# A nanobody against a MarR-type helix-turn-helix protein

A phenylalanine on one of the target's helices offers its ring to the binder, with other greasy side chains nearby and polar loops alongside. The target is an HTH MarR-type domain-containing protein from an unclassified Candidatus Omnitrophota bacterium, possibly just one domain of it, and the binder is a nanobody.

Target sequence: MARIDLIAEEVAMLMPMIARRILLGFFQSVSITQTQIFTIITIAEGAPIRLSELSQKLNISAPTVTGIVDRLEKLAYVRRIPDRADRRAINVDLTPKGRALAQKFKSTIKSKWKELLAQLPEKEQEQYAAILRKIQRNMQ

Starting nanobody: QVQLVESGGGLVQPRGSLRLSCAASGFTFFIINVSWYRQAPGKEREMVSTILKDDGSTNYSDSVKGRFTISRDNAKNTVYLHMNSLKPEDTAVYYCNALAFFSNPWGQGTQVTVSS

The two are predicted to dock like this:
Amino acid sequence: MARIDLIAEEVAMLMPMIARRILLGFFQSVSITQTQIFTIITIAEGAPIRLSELSQKLNISAPTVTGIVDRLEKLAYVRRIPDRADRRAINVDLTPKGRALAQKFKSTIKSKWKELLAQLPEKEQEQYAAILRKIQRNMQ
Amino acid sequence: QVQLVESGGGLVQPRGSLRLSCAASGFTFFIINVSWYRQAPGKEREMVSTILKDDGSTNYSDSVKGRFTISRDNAKNTVYLHMNSLKPEDTAVYYCNALAFFSNPWGQGTQVTVSS
């Protein structure tokens, strides 16, 4: 077995374990479901986003995404905005409450990474970030 | 990492039934939905059905609505596609796909053949 195969196997096992530890803390601090937070984050990336585009990104039907958005709207995380070019199209955007939750998700991830990296020498912290940047750049 | 393995395909007569299974392993906590797709010879892969993890909501393509049922067994981390009233047009390789936080994996597929 080539050395890169062994390293890839180890990374494939370690990365999800680390991710679970980081994400579990967030879900313990909020009362919304995984589907709800994933939907909010997806909206944040493309807002204002059409319901049809949101349906495609989440790989679910339009009726199902409409139900998810209805609940998020009742919870005051999102709001519907008529499309100015096509009145039959509906855009979805985050409310200030929804943006605060998306920001809380991002800051929680940062805080958990800070805790994990603080256990390493500064040189290793810098090396880890540099490696991740190289990988991300090569992905496009 | 989430891994998916399909099973339950085979040869069946028209109007027959089959149950496909999609067994998930690995970090299944992160799965948001599981979908079945199919690809017939010479055609593009098409969505068949989807089930959401947290509330069990389902949807179906028009071509299978009323004949196919998607379900899940959380204890076994397995999603099923119950196919009834099968037609020769249902002949395809059936794939499961998971949308998860860190991946969007596909299974290797299971062949379903409905004799004409």
């Amino acid at each position: 077995m080539a050395r890169i195969d062994l390293i890839a196997e180890e990374v494939a096992m370690l990365m999800p374990m680390i991710a679970r530890r980081i994400l579990l803390g967030f879900f313990q601090s909020v009362s919304i479901t995984q589907t709800q937070i994933f939907t909010i984050i997806t909206i944040a990336e493309g807002a204002p986003i059409r319901l049809s585009e949101l349906s495609q990104k989440l790989n679910i039907s339009a009726p199902t995404v409409t139900g998810i958005v209805d609940r998020l709207e009742k919870l005051a995380y999102v709001r519907r905005i008529p499309d100015r070019a096509d009145r039959r199209a509906i855009n979805v955007d985050l409310t200030p409450k929804g943006r605060a939750l998306a920001q809380k998700f991002k800051s929680t991830i940062k805080s958990k990474w800070k805790e994990l990296l603080a256990q390493l020498p500064e040189k290793e912290q810098e090396q880890y970030a540099a490696i991740l940047r190289k990988i991300q750049r090569n992905m496009q | 990492q989430v891994q998916l393995v399909e099973s339950g395909g085979g040869l069946v007569q028209p109007r027959g039934s089959l149950r496909l299974s999609c067994a998930a392993s690995g970090f299944t906590f992160f799965i948001i939905n599981v979908s079945w797709y199919r690809q017939a010879p010479g055609k593009e892969r098409e969505m068949v059905s989807t089930i959401l993890k947290d509330d069990g909501s389902t949807n179906y393509s028009d071509s299978v609505k009323g004949r196919f049922t998607i379900s899940r067994d959380n204890a076994k981390n397995t999603v099923y596609l119950h196919m009834n009233s099968l037609k020769p047009e249902d002949t395809a390789v059936y794939y499961c796909n998971a949308l998860a936080f860190f991946s969007n994996p596909w299974g290797q597929g299971t062949q379903v053949t409905v004799s004409s």

Every structure and outcome here comes from computation, not from measurement. Residues are numbered sequentially along each chain, not by an antibody scheme, which makes that phenylalanine target F38. Each step makes one or more replacements in the incumbent, the best design so far, and is judged against it. Replacements are always in the binder.

## Target F38 and the threonines nearby

Binder I32, in CDR1, rests against target F38. Does I32→F make the nanobody bind better?

No, it is predicted to bind worse, and no dependable pose emerges. Two rings can stack well, but the space that holds isoleucine may be too small for phenylalanine.

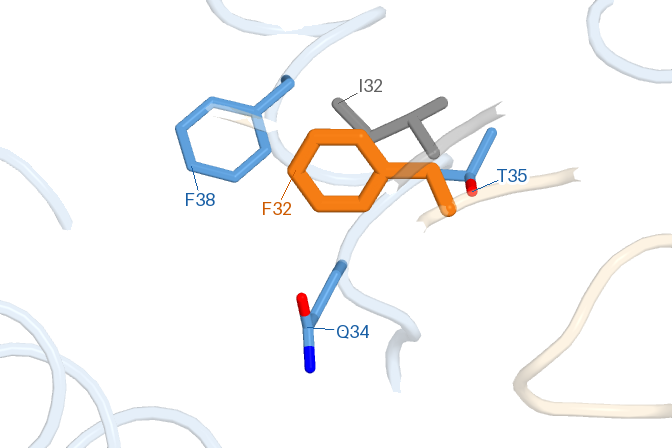
I32→F beside target Q34, T35 and F38, with the old side chain in gray, the new one in orange and target residues in blue. Only one of the repeated predictions is pictured each time, with dashes for its possible hydrogen bonds; some don't hold up in repeat predictions, and the text doesn't count them.

Binder D54, in CDR2, hydrogen-bonds to target T33 and T35 and lies against T33. Does D54→Y sacrifice binding strength?

Yes, predicted strength falls, and the binder's placement becomes uncertain. A compact carboxylate suits threonine hydroxyls, whereas tyrosine probably holds its polar tip too far out.

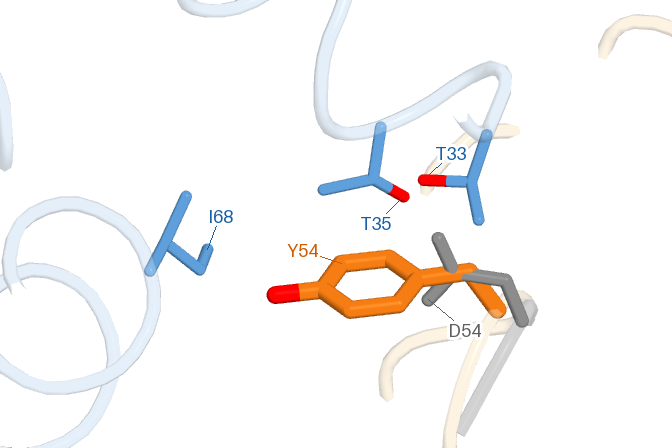
D54→Y, overlaid on the earlier pose, with target T33, T35 and I68.

Binder F27, in CDR1, leans on target P16 and M17, while D54 bonds to the threonines. How does F27→Y + D54→I look for binding?

Poor: modelled binding deteriorates, with no settled pose. Isoleucine's side chain cannot hydrogen-bond, and tyrosine brings a hydroxyl to a nonpolar contact. Either could be responsible.

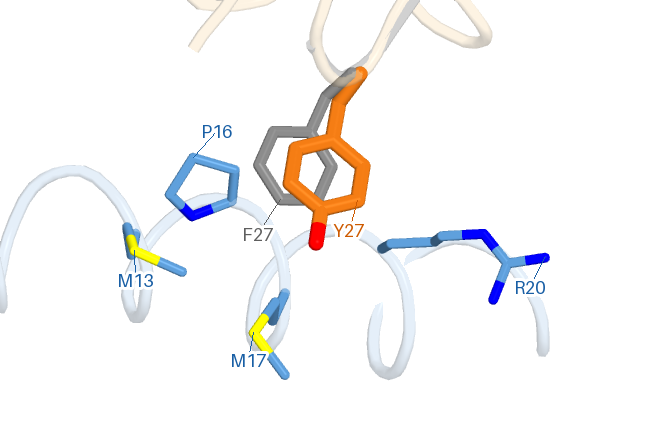
F27→Y, overlaid on the earlier pose, near target M13, P16, M17 and R20.

Binder F101, in CDR3, meets the rings of target F27 and F38. How does F101→I fare against the incumbent?

It fares worse in the prediction, and its contacts cannot be read reliably. Isoleucine is hydrophobic too, but likely lacks the reach and flat face to engage both rings.

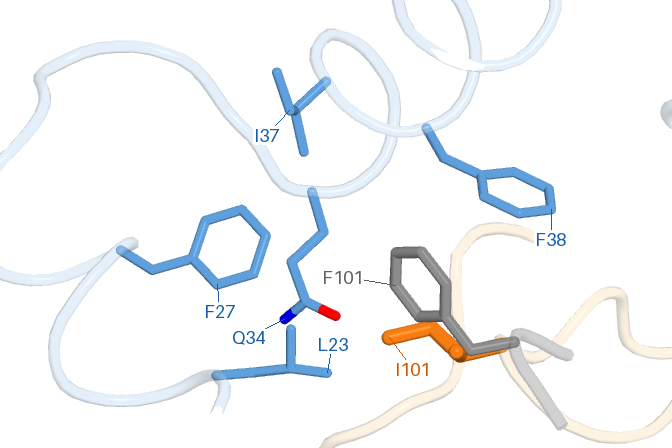
F101→I among target L23, F27, Q34, I37 and F38.

Next door, binder A100 has no consistent contact with the target. In what direction, if any, would A100→G move binding?

Upward, by the computed result, and this variant becomes the incumbent. G100 only grazes target F38, but binder F30 gains a contact with target F27. Losing the methyl group may relieve crowding or let CDR3 settle differently.

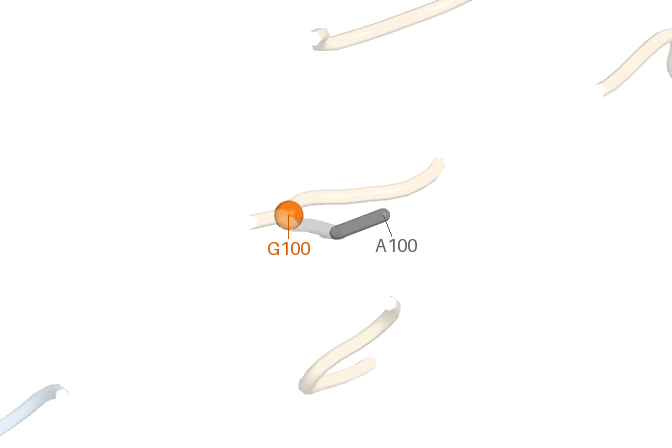
A100→G, with no target residue near enough to be drawn.

## The helical face around target R20

Binder F30, in CDR1, covers target A19, R20, L23 and F27, while binder S35 just brushes target N59. Does F30→V + S35→T improve binding?

No, predicted binding is worse, and the model cannot place the binder with assurance. Valine would cover less of this broad patch, though the extra methyl at position 35 could also contribute.

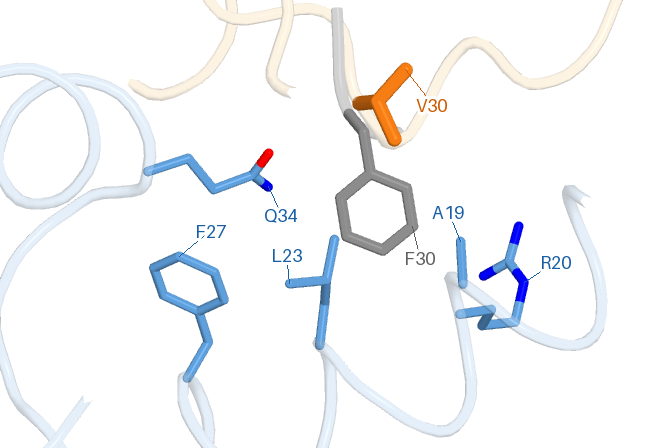
F30→V facing target A19, R20, L23, F27 and Q34.

Binder F29, in CDR1, touches target L24, F27 and Q34, and its backbone hydrogen-bonds to Q34. Binder F102, in CDR3, sits on target A19 and L23. Does F29→Q + F102→M cost binding strength?

No, predicted strength improves greatly, and both replacements are carried forward. Q29 hydrogen-bonds to target R20, M102 keeps the contacts with A19 and L23, and binder F101 now reaches target Q34. An amide oxygen is a natural partner for arginine, but this step cannot divide the credit between the replacements.

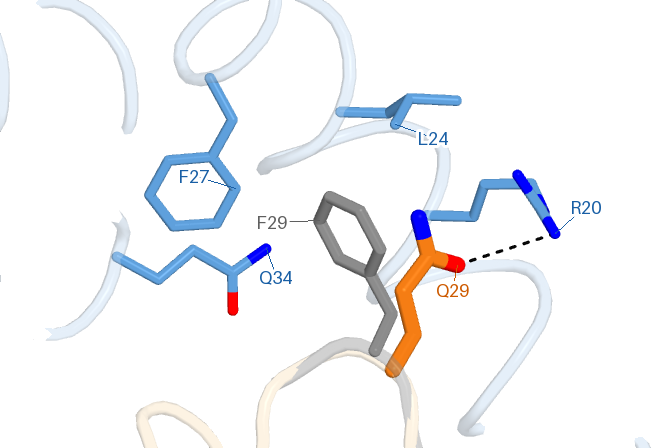
F29→Q with target R20, L24, F27 and Q34.

In this incumbent, binder F30 lies across target R20, L23 and F27. What is the outlook for F30→L?

Very poor: computed binding drops sharply, leaving no trustworthy pose. Leucine preserves the greasy character, so the patch seems to need the breadth or aromatic face of a ring as well.

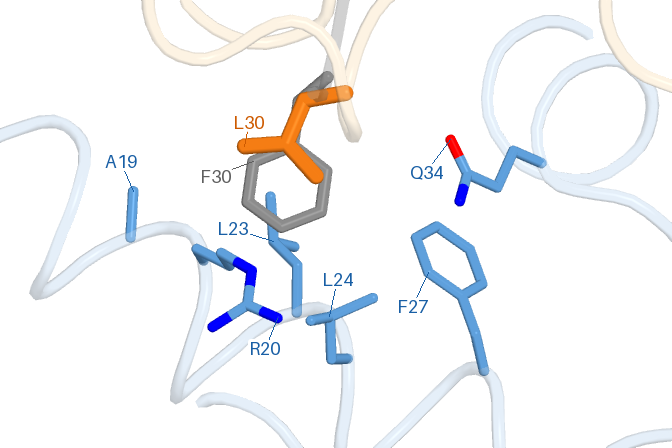
F30→L near target A19, R20, L23, L24, F27 and Q34.

## CDR3 and CDR1 at the hydrophobic patch

Binder S103, in CDR3, makes no lasting contact with the target. How does S103→G compare with the incumbent?

It fares better in the model and takes over as incumbent. G103 makes no lasting contact either, so contacts do not explain the gain. Glycine may allow a backbone turn that suits the loop.

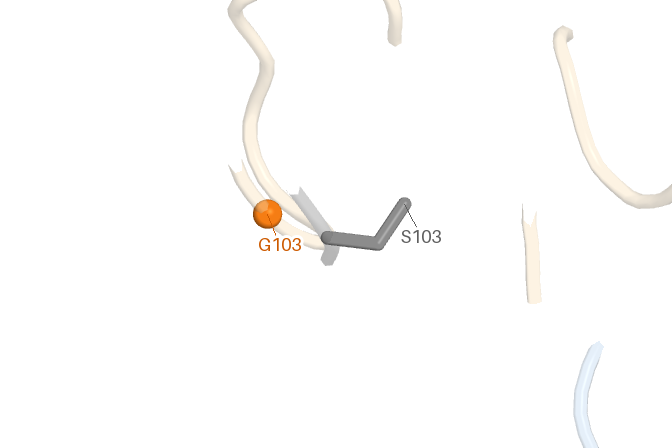
S103→G, with no target residue within drawing range.

Binder F30 still rests on target R20, L23 and F27. Which way, if any, would F30→G move binding?

Steeply downward, in the prediction, with no clear docking arrangement. Glycine leaves nothing to cover the patch and may loosen CDR1. Together with the leucine result, this suggests that the ring itself matters.

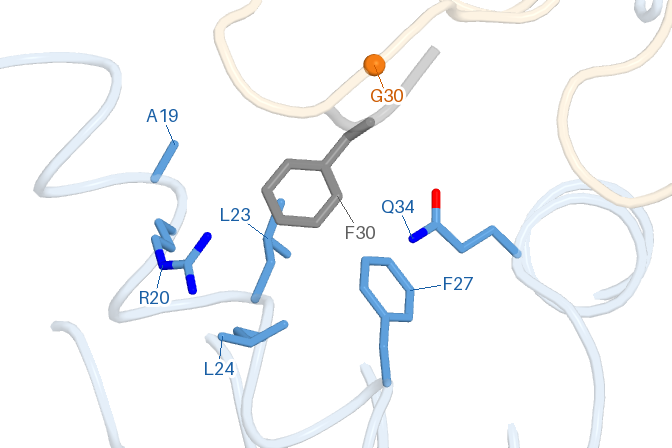
F30→G, overlaid on the earlier pose, with target A19, R20, L23, L24, F27 and Q34.

Binder F101 now nestles among target F27, Q34, I37, F38 and F105. Does F101→M make for better binding?

No, predicted binding is far worse, and the pose is unresolved. Methionine is long and nonpolar but, like isoleucine, has no ring. This pocket lined with phenylalanines appears to favor a rigid aromatic partner.

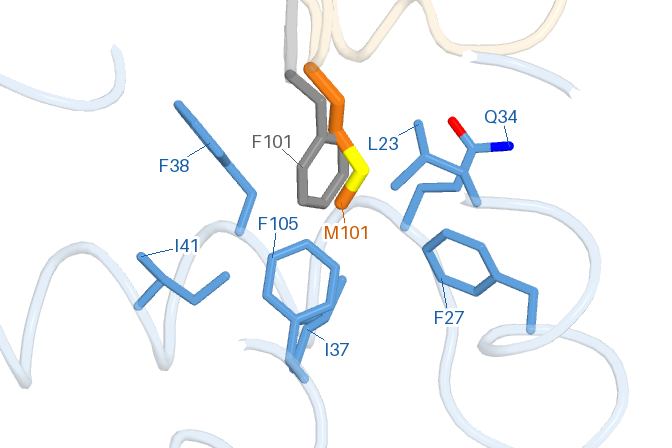
F101→M among target L23, F27, Q34, I37, F38, I41 and F105.

Binder Q29 hydrogen-bonds to target R20. Does Q29→F give up binding strength?

Yes, a great deal of predicted strength is lost, and no convincing pose remains. This restores the original residue while keeping M102, so it shows that glutamine matters in the incumbent, plausibly through its bond to R20. What M102 contributes remains unknown.

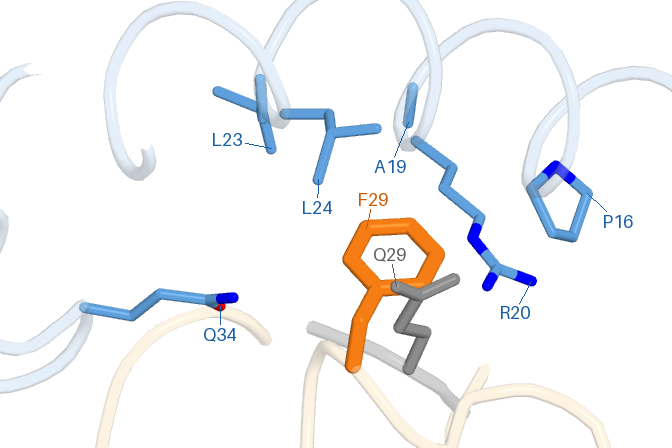
Q29→F beside target P16, A19, R20, L23, L24 and Q34.

Binder Q29 has its bond to target R20, while binder L52, in CDR2, skims target T35, T64 and I68. How does Q29→Y + L52→K look for binding?

Very poor, with modelled binding falling a long way and the binder's position in doubt. Tyrosine may share phenylalanine's drawback at position 29 despite its hydroxyl. Lysine also puts a charge near target I68, and the two effects cannot be separated.

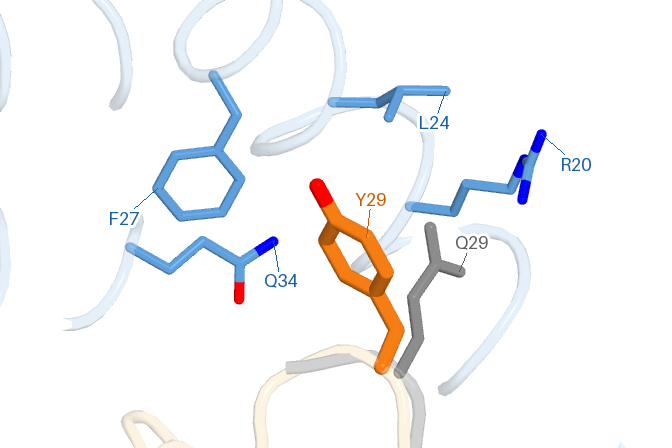
Q29→Y, overlaid on the earlier pose, with target R20, L24, F27 and Q34.

Binder G100 makes only glancing contact with target F38. How does G100→Y fare against the incumbent?

Far worse, according to the model, which finds no reliable pose. Since even alanine trails glycine here, the position probably has little room or needs glycine's backbone freedom.

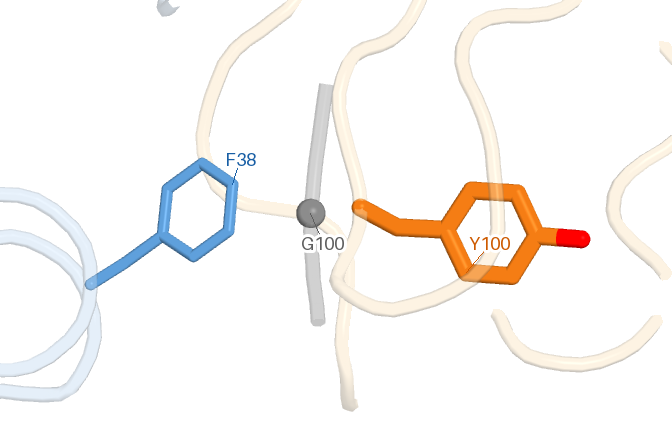
G100→Y next to target F38.

## The polar loops and their neighboring helices

In CDR1, binder T28 has no regular target contact, while binder N33 hydrogen-bonds to the backbone of target L58. In what direction, if any, would T28→L + N33→S shift binding?

Sharply downward, as computed. Neither new residue keeps a steady contact. Binder S35 also loses its bond to the backbone of target N59, and binder T50 its contact with target I60. Serine may be too short to reach L58, although an effect of L28 cannot be excluded.

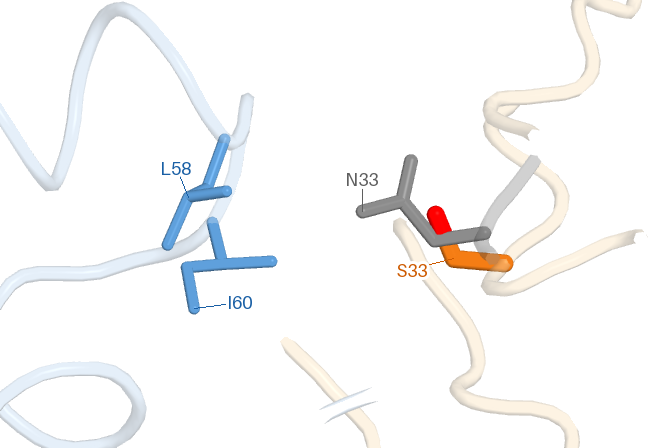
N33→S near target L58 and I60.

Binder D54 lies against target T33 and hydrogen-bonds to T33 and T35, including the backbone of T35. Does D54→E strengthen binding?

No, predicted binding stays about the same, and the incumbent keeps D54. E54 still bonds to both threonines and touches T33, but misses the T35 backbone. Binder S35, M47 and T50 lose their respective contacts with the target's N59 backbone, S61 and I60. Keeping the carboxylate seems to be enough, and those other contacts appear dispensable in this variant.

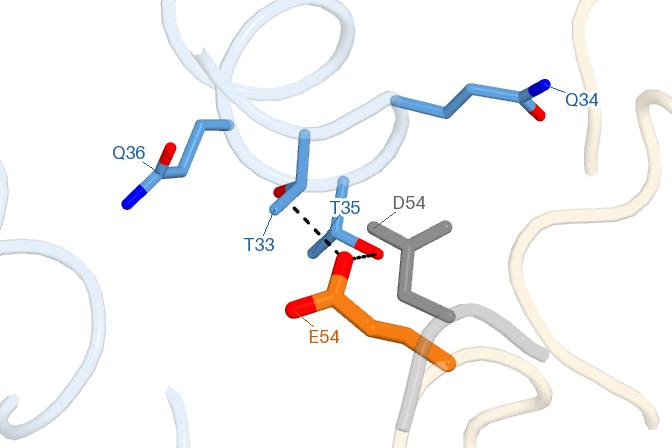
D54→E with target T33, Q34, T35 and Q36.

Binder L99, in CDR3, presses against target F38 and L58. Does L99→S sacrifice binding strength?

Yes, heavily, in the prediction. S99 hydrogen-bonds to the backbone of target L58, while binder N33 loses its own bond there and binder S35 and T50 lose theirs to the backbone of target N59. Binder N33, L52 and N59 gain contacts with target I60, I68 and P63, respectively. The interface seems to shift, and the new contacts apparently cannot make up for the lost hydrophobic packing and backbone bonds.

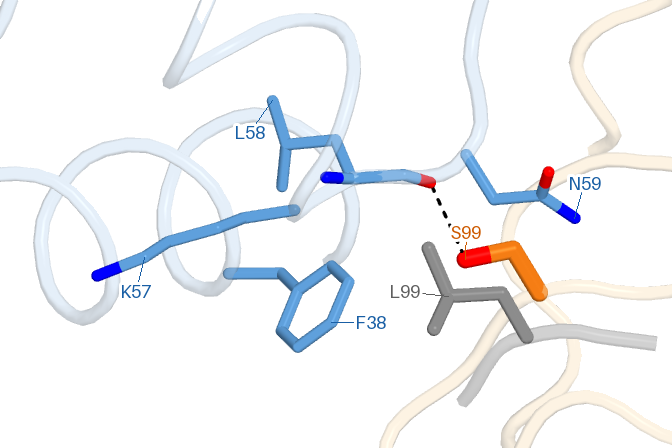
L99→S beside target F38, K57, L58 and N59.

## Target P16, A19 and F38

Binder F27 sits on target P16 and A19, and binder G100 lightly touches target F38. What are the prospects for F27→A + G100→L?

Very poor: expected binding declines steeply, and no firm pose is found. Alanine gives up the ring's coverage, while leucine adds bulk where glycine has outperformed alanine and tyrosine. Either change might suffice, so the worth of binder F27 remains uncertain.

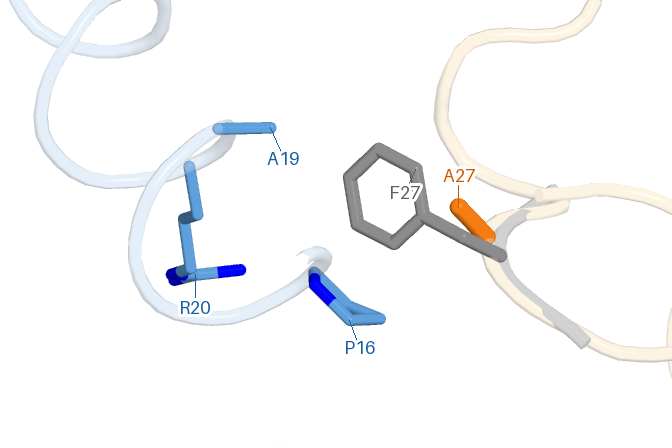
F27→A, overlaid on the earlier pose, with target P16, A19 and R20.

## The whole interface

The best design carries F29→Q + A100→G + F102→M + S103→G. It is predicted to bind far better than the starting nanobody, although the modelled interface is only moderately certain.

Final nanobody: QVQLVESGGGLVQPRGSLRLSCAASGFTQFIINVSWYRQAPGKEREMVSTILKDDGSTNYSDSVKGRFTISRDNAKNTVYLHMNSLKPEDTAVYYCNALGFMGNPWGQGTQVTVSS

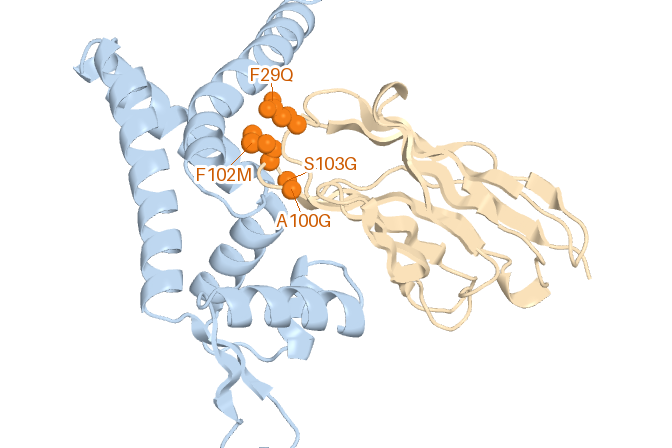
The final complex, with the target in pale blue, the binder in pale orange and side chains that differ from the start as orange spheres.

The predictions favor a hydrophobic core built on binder F101 in the pocket of target F27, I37, F38 and F105, binder F30 across target R20, L23 and F27, and binder L99 against target F38 and L58. Positions 30 and 101 prefer their rings to every substitute tried, and position 99 prefers leucine to serine. Isoleucine suits binder position 32 better than phenylalanine, and glycine is favored at 100 and 103, perhaps for the shape it allows CDR3.

Around that core, the predictions favor polar partners: glutamine at binder position 29 for target R20, and aspartate or glutamate at 54 for target T33 and T35. Binder N33, which bonds to the target L58 backbone, and binder F27 and M102, near target A19, are reasonable to keep, though none is tested alone. The changes to avoid are removing the rings at 30 or 101, making 99 small and polar, adding bulk at 32 or 100, and putting an aromatic residue at 29 or 54.